Nanobody design against a thioredoxin domain-containing protein

The target is a thioredoxin domain-containing protein from Bacteria candidate phyla, possibly a single domain of it.

Target sequence: MKIIKIGAKWCPGCIVMKPRWKEIEEKDTALKTVYYDFDENKKEIQEYVKKGSNLPVFIFIGEDGKELERLQGEVTAEILLGLIKKYKNK

Starting nanobody, numbered sequentially rather than by an antibody scheme: QVQLVESGGGLVQAGGSLRLSCAASGLISSINIMGWFRQAPGKEREFVAAITRGGSPFYADSVKGRFTISRDNSKNTQYLQMNSLKPEDTAVYYCAASKEYGLSDAETYHYWGQGTQVTVSS

In silico complex, binder last:
Amino acid sequence: MKIIKIGAKWCPGCIVMKPRWKEIEEKDTALKTVYYDFDENKKEIQEYVKKGSNLPVFIFIGEDGKELERLQGEVTAEILLGLIKKYKNK
Amino acid sequence: QVQLVESGGGLVQAGGSLRLSCAASGLISSINIMGWFRQAPGKEREFVAAITRGGSPFYADSVKGRFTISRDNSKNTQYLQMNSLKPEDTAVYYCAASKEYGLSDAETYHYWGQGTQVTVSS
Repeated sequence: MKIIKIGAKWCPGCIVMKPRWKEIEEKDTALKTVYYDFDENKKEIQEYVKKGSNLPVFIFIGEDGKELERLQGEVTAEILLGLIKKYKNK
Repeated sequence: QVQLVESGGGLVQAGGSLRLSCAASGLISSINIMGWFRQAPGKEREFVAAITRGGSPFYADSVKGRFTISRDNSKNTQYLQMNSLKPEDTAVYYCAASKEYGLSDAETYHYWGQGTQVTVSS
């Protein structure tokens, strides 16, 4: 399982989520995450989000490359940790 | 903007089962999480269960293994299957919906149903 994180420097929810993800990732160093900036990484994000999408976006991708679940907006650590546990070996 | 209508409450003997339903209507495309809270007389409202738009369930420890939350996207309806009911499950059960991912914090939920009474007799 891999997590795609999509944000932007101007996005208030993205600012809130940055320290939340930092804490999660520091406690789970095996977690595979990738960050794309909505404005600077347009090629990389075009398969995941459309123009006008609300940020941030977090996408759980299975080992087969299929989308398992996506979240849009601010998300509590409780929900993120629960989904990480659910999808860990998917 | 979002209306929630609960059904399925009632009186049941301990060890029995009930299934609650919550139908959502209105501007439901903005809803990221739906859930259930309950409140017994003289107590604070407490989290029971929630389900994300993607279908991922979350449960309070007191109901894990006994309650199952699910959703039917074609009907915009969520369900709470309550098995192995105990007298301490007696409460008014409220359907709730949120545009946020707050989960167990009732203050993060934007829309509430009127509640349905569940009474479990010993």

Every structure and outcome here is a computed prediction, and none is a laboratory measurement.

1. The Y101N mutant ranks far lower than the starting design. The nanobody's Tyr101, in CDR3, packs against target Leu71, Val75 and Ile79, while its backbone hydrogen-bonds to target Thr76. With asparagine there, the model finds no reliable placement for the nanobody. A plausible reading is that this version of the loop depends on the ring's nonpolar contact, which a short amide cannot supply.

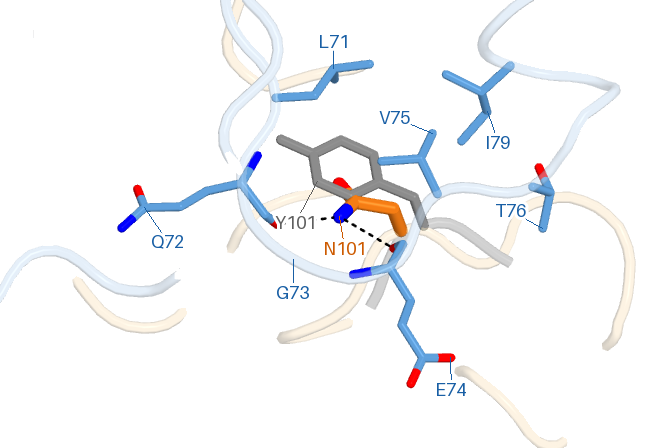
Y101N is shown near target Leu71, Val75, Thr76 and Ile79, with the old side chain gray, the new one orange and target residues blue. In every panel, a dashed line is a polar contact in that particular model; the description keeps to bonds found in a majority of the models.

2. With P57T, the modelled interaction gets weaker. Pro57 in CDR2 only grazes target Lys86, and threonine makes no lasting contact with the target. So small a change in contact explains little, though proline restricts the backbone and may help hold the neighbouring CDR2 residues in position.

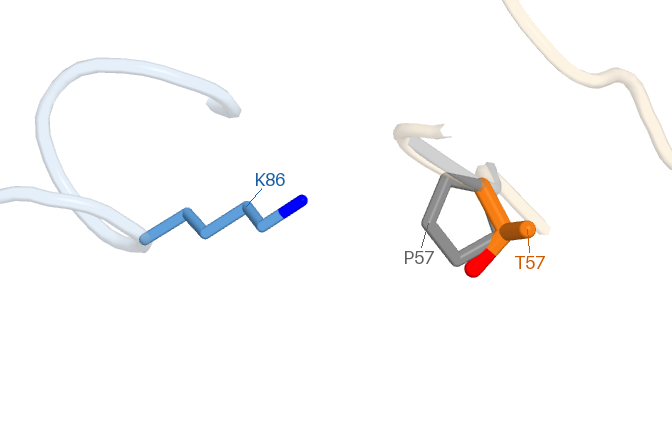
P57T is shown beside target Lys86.

3. Y101K is predicted to be severely damaging. The tyrosine's packing and backbone hydrogen bonds give way to a complex the model cannot place with confidence. Lysine has a long hydrocarbon stem, but it ends in a charge, which would probably be costly to bury against target Leu71, Val75 and Ile79.

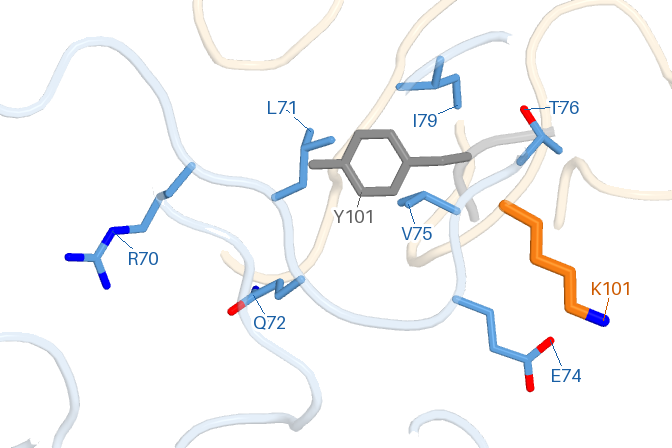
Y101K is shown among target Leu71, Val75, Thr76 and Ile79.

4. L103P makes the nanobody much less likely to bind, by the model. Leu103 in CDR3 rests against Glu78 and Ile79 on a target helix, and the proline mutant has no dependable docked position. Proline lacks a backbone NH and narrows the shapes a loop can take, so it may distort this part of CDR3.

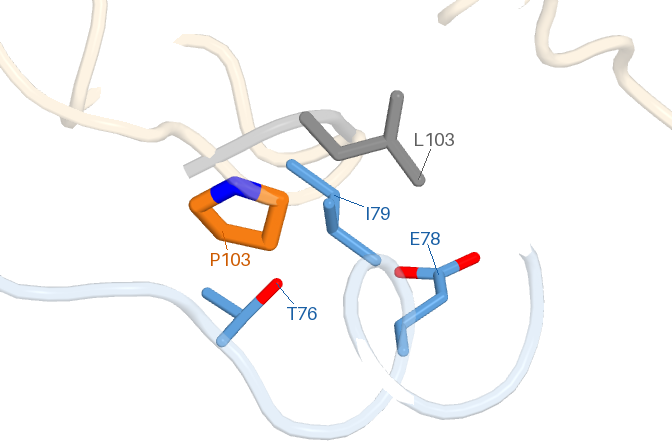
L103P, laid onto the earlier design's pose, is shown with target Thr76, Glu78 and Ile79.

5. The L103I mutant also ranks far lower. Leucine's packing on target Glu78 and Ile79 is replaced by an uncertain binding arrangement. Isoleucine matches leucine in size and is similarly hydrophobic, but it branches at the beta carbon, right beside the backbone. Shape therefore seems to matter here.

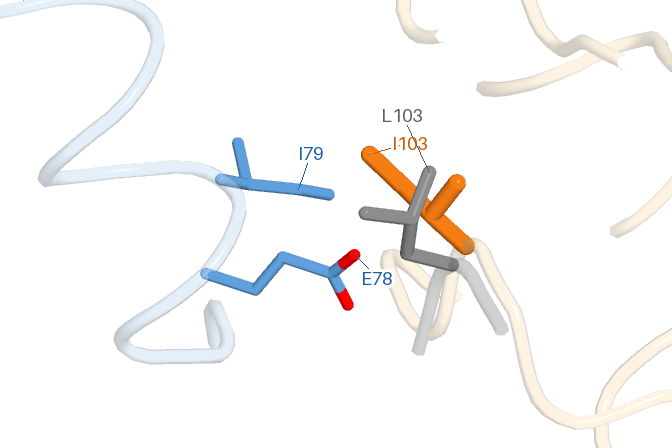
L103I is shown against target Glu78 and Ile79.

6. L103V is predicted to bind more weakly. Valine still packs on target Glu78 and Ile79. In CDR2, the backbone of Gly55 gains a hydrogen bond to target Lys86, while Phe58 loses its packing on target Leu83. Valine is beta-branched like isoleucine but smaller, which may be why its penalty is milder. The starting design remains the best so far.

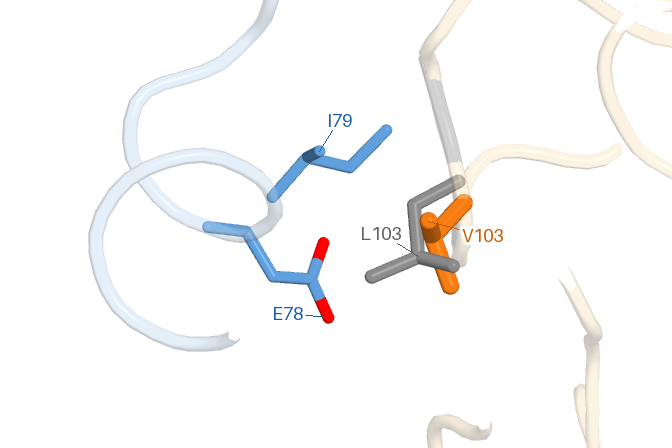
L103V is shown next to target Glu78 and Ile79.

7. With L103A, the modelled interaction gets stronger, and the swap is carried forward. Alanine's methyl group still packs on target Glu78 and Ile79. Nearby, the nanobody's Tyr101 gains a backbone-to-backbone hydrogen bond with target Glu74, and the backbone of its Ser104 bonds to target Glu78. A small, unbranched side chain probably lets CDR3 settle against the target in a way that leucine, isoleucine, valine and rigid proline do not.

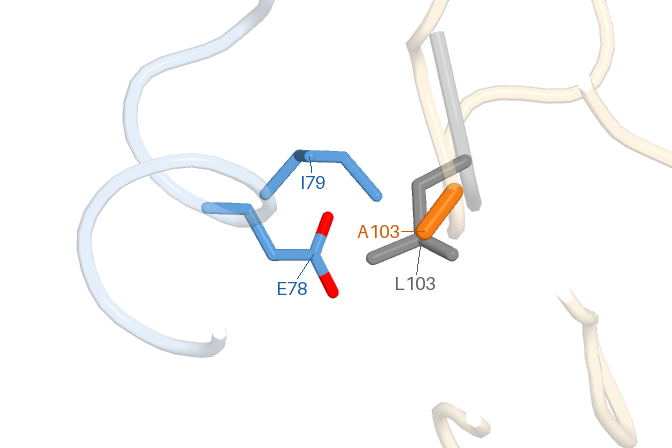
L103A is shown with target Glu78 and Ile79.

8. G102S is predicted to be advantageous, so it joins L103A in the best design so far. Gly102 in CDR3 only brushes target Thr76 and Ile79, and serine adds an equally faint touch on target Glu78. The backbone of the nanobody's Ala103 gains a hydrogen bond to that glutamate. However, Ala103 stops packing on target Ile79, and Tyr101 loses its backbone bond to target Glu74. This mixed exchange does not clearly explain the gain, although serine is less flexible than glycine and may steady the loop.

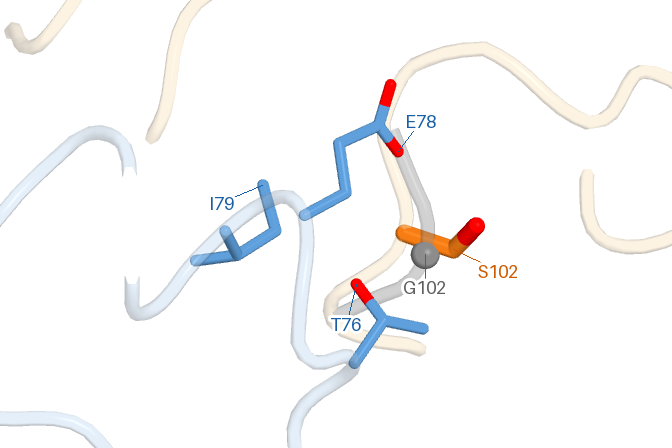
G102S is shown near target Thr76, Glu78 and Ile79.

9. Y101A ranks far below the best design so far. Tyr101 still covers target Leu71, Val75 and Ile79 and bonds through its backbone to Thr76, whereas the alanine mutant cannot be docked with any certainty. A methyl group presumably leaves the site underfilled and offers no side-chain hydrogen bond in return.

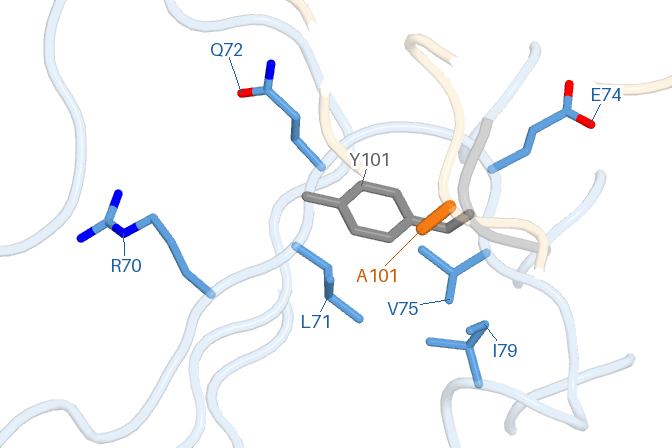
Y101A is shown among target Leu71, Val75 and Ile79.

10. The S56G mutant is predicted to bind much more weakly. Ser56 in CDR2 hydrogen-bonds to target Glu69, Lys86 and Tyr87, and also packs on that lysine. Glycine is left barely in reach of target Glu69, Leu83 and Lys86. The backbones of the nanobody's Gly54 and Gly55 pick up bonds to target Glu69 and Lys86 respectively, but apparently cannot compensate. A hydroxyl can both donate and accept hydrogen bonds, which suits this cluster of acidic, basic and phenolic groups.

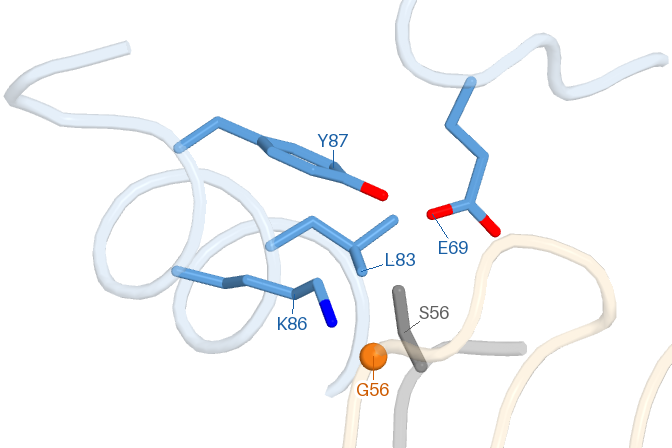
S56G is shown with target Glu69, Leu83, Lys86 and Tyr87.

11. T52V is predicted to be highly damaging. Thr52 in CDR2 hydrogen-bonds to Glu69 on a target strand, and with valine the model no longer settles on a trustworthy complex. Valine has nearly the shape of threonine, with a methyl in place of the hydroxyl. The comparison thus suggests that the hydroxyl is what matters, as a partner for the target's carboxylate.

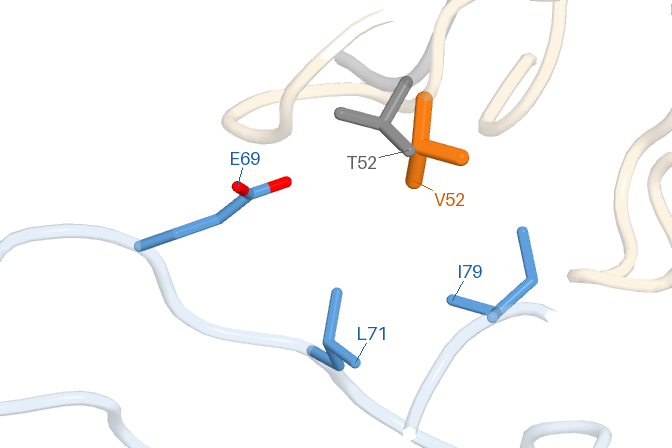
T52V, laid onto the earlier design's pose, is shown with target Glu69, Leu71 and Ile79.

12. Y101M is less likely to bind, by the model, than the best design so far. Methionine preserves the tyrosine's packing on target Leu71, Val75 and Ile79, along with the backbone bonds to Thr76, so the contacts alone do not account for the drop. A flexible nonpolar chain may be an imperfect substitute for a rigid ring, while still filling the site better than alanine.

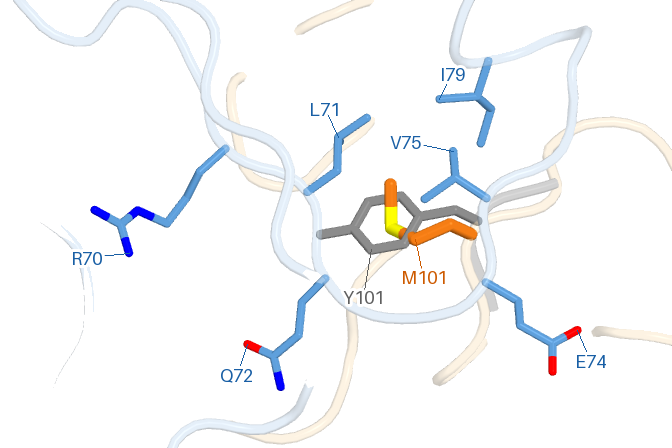
Y101M is shown against target Leu71, Val75 and Ile79.

13. S104R is predicted to be tolerated, with essentially no change in rank. Ser104 in CDR3 hydrogen-bonds to target Glu78 through both backbone and side chain, while arginine packs on that glutamate and forms a salt bridge with it. The nanobody's Ser56 shifts its packing from target Lys86 to Leu83 and loses its bond to Tyr87. Its Phe58 gains packing on target Glu78, and its Ala103 loses the backbone bond to the same residue. Gains and losses appear to cancel, and serine stays.

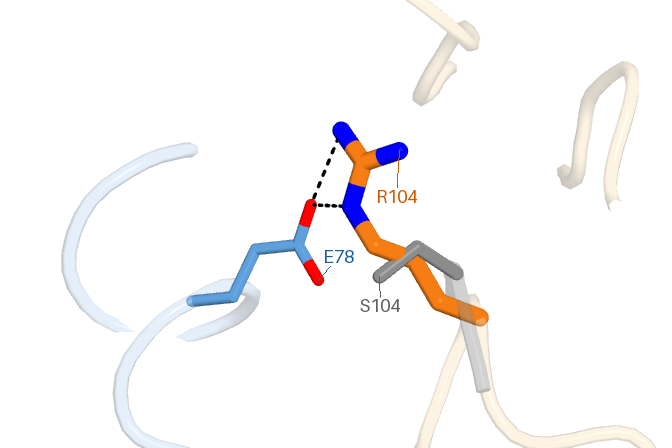
S104R is shown beside target Glu78.

14. Y101N, now made in the design carrying G102S+L103A, ranks higher and becomes the best design so far. Asparagine gives up the ring's packing on target Leu71 and Ile79 but keeps the contact with Val75 and the backbone bonds to Thr76. Its amide also hydrogen-bonds to the backbone of target Gln72 and Glu74. The nanobody's Ile33 and Ala103 now pack on target Ile79, while its Ser56 stops packing on target Lys86. The same swap was strongly unfavorable in the starting design, so its effect depends on its neighbours. The altered loop may position the amide to reach the target backbone, but neither G102S nor L103A can be singled out as the cause.

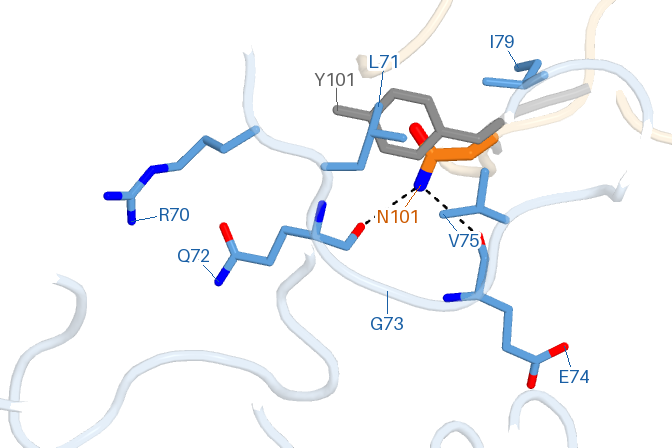
Y101N is shown with target Leu71, Gln72, Glu74, Val75 and Ile79.

15. With S104I, the modelled interaction gets much weaker. The backbone and side-chain hydrogen bonds from Ser104 to target Glu78 disappear, and isoleucine scarcely meets that residue. Serine and arginine each offer the carboxylate a polar partner. Isoleucine cannot, which is the likely reason it fares so differently.

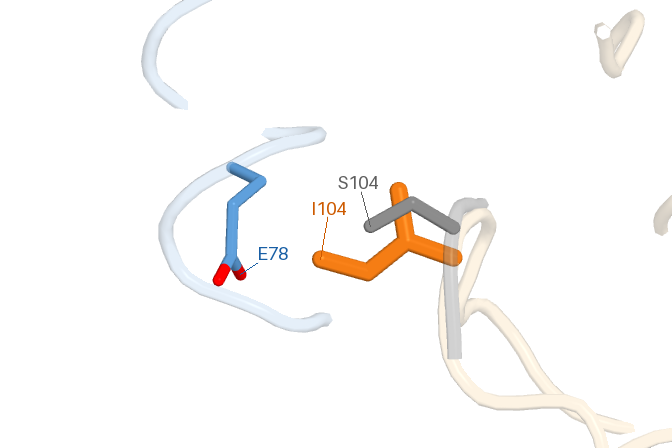
S104I is shown next to target Glu78.

16. N32H leaves the ranking about where it was. Asn32 in CDR1 hydrogen-bonded to the backbone of target Gln72 in the starting design, but by now it only skims that residue, as does histidine. Elsewhere, the nanobody's Ser56 regains its packing on target Lys86. Position 32 seems peripheral in this arrangement, and the swap is not kept.

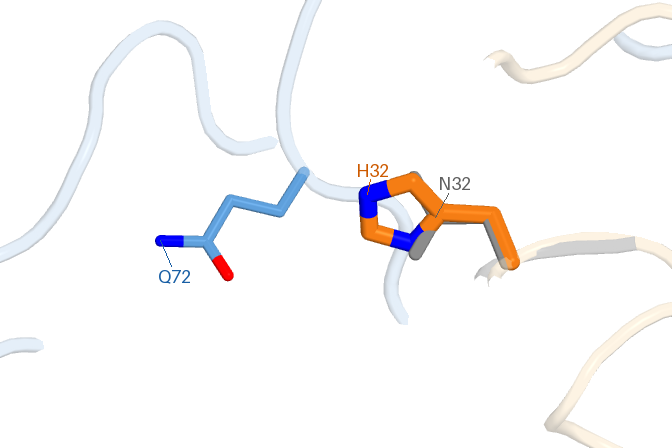
N32H is shown near target Gln72.

The best design overall is Y101N+G102S+L103A. It ranks far higher than the starting nanobody, and the model is confident in its interface.

Final sequence: QVQLVESGGGLVQAGGSLRLSCAASGLISSINIMGWFRQAPGKEREFVAAITRGGSPFYADSVKGRFTISRDNSKNTQYLQMNSLKPEDTAVYYCAASKENSASDAETYHYWGQGTQVTVSS

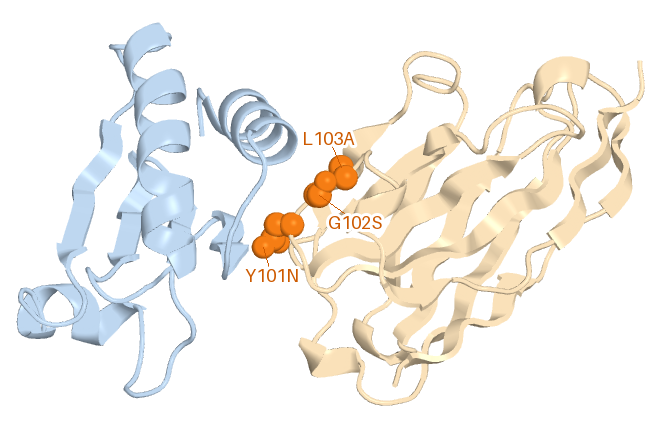
The whole final complex is shown with the target pale blue, the nanobody pale orange and the side chains that differ from the start as orange spheres.

For this target, the predictions favor small polar side chains around a modest nonpolar contact. In CDR2, they favor hydroxyls at Thr52, facing target Glu69, and at Ser56, facing target Glu69, Lys86 and Tyr87, with proline retained at 57. The nanobody's Ile33, Phe58 and Ala103 cover target Ile79, and Phe58 also lies against target Gly82.

In CDR3, they favor serine over glycine at 102, a small unbranched residue at 103, and a polar partner for target Glu78 at 104, whether serine or arginine. Position 101 holds target Val75 and Thr76. Asparagine does best there when Ser102 and Ala103 are present, bonding to the target backbone, while tyrosine is preferred in the original loop.

The predictions argue against removing either CDR2 hydroxyl, against proline or beta-branched residues at 103, against isoleucine at 104, and against lysine, alanine or methionine at 101 in the loops where they were tried. Each preference is best read in context, since a swap can reverse its predicted effect once neighbouring residues change.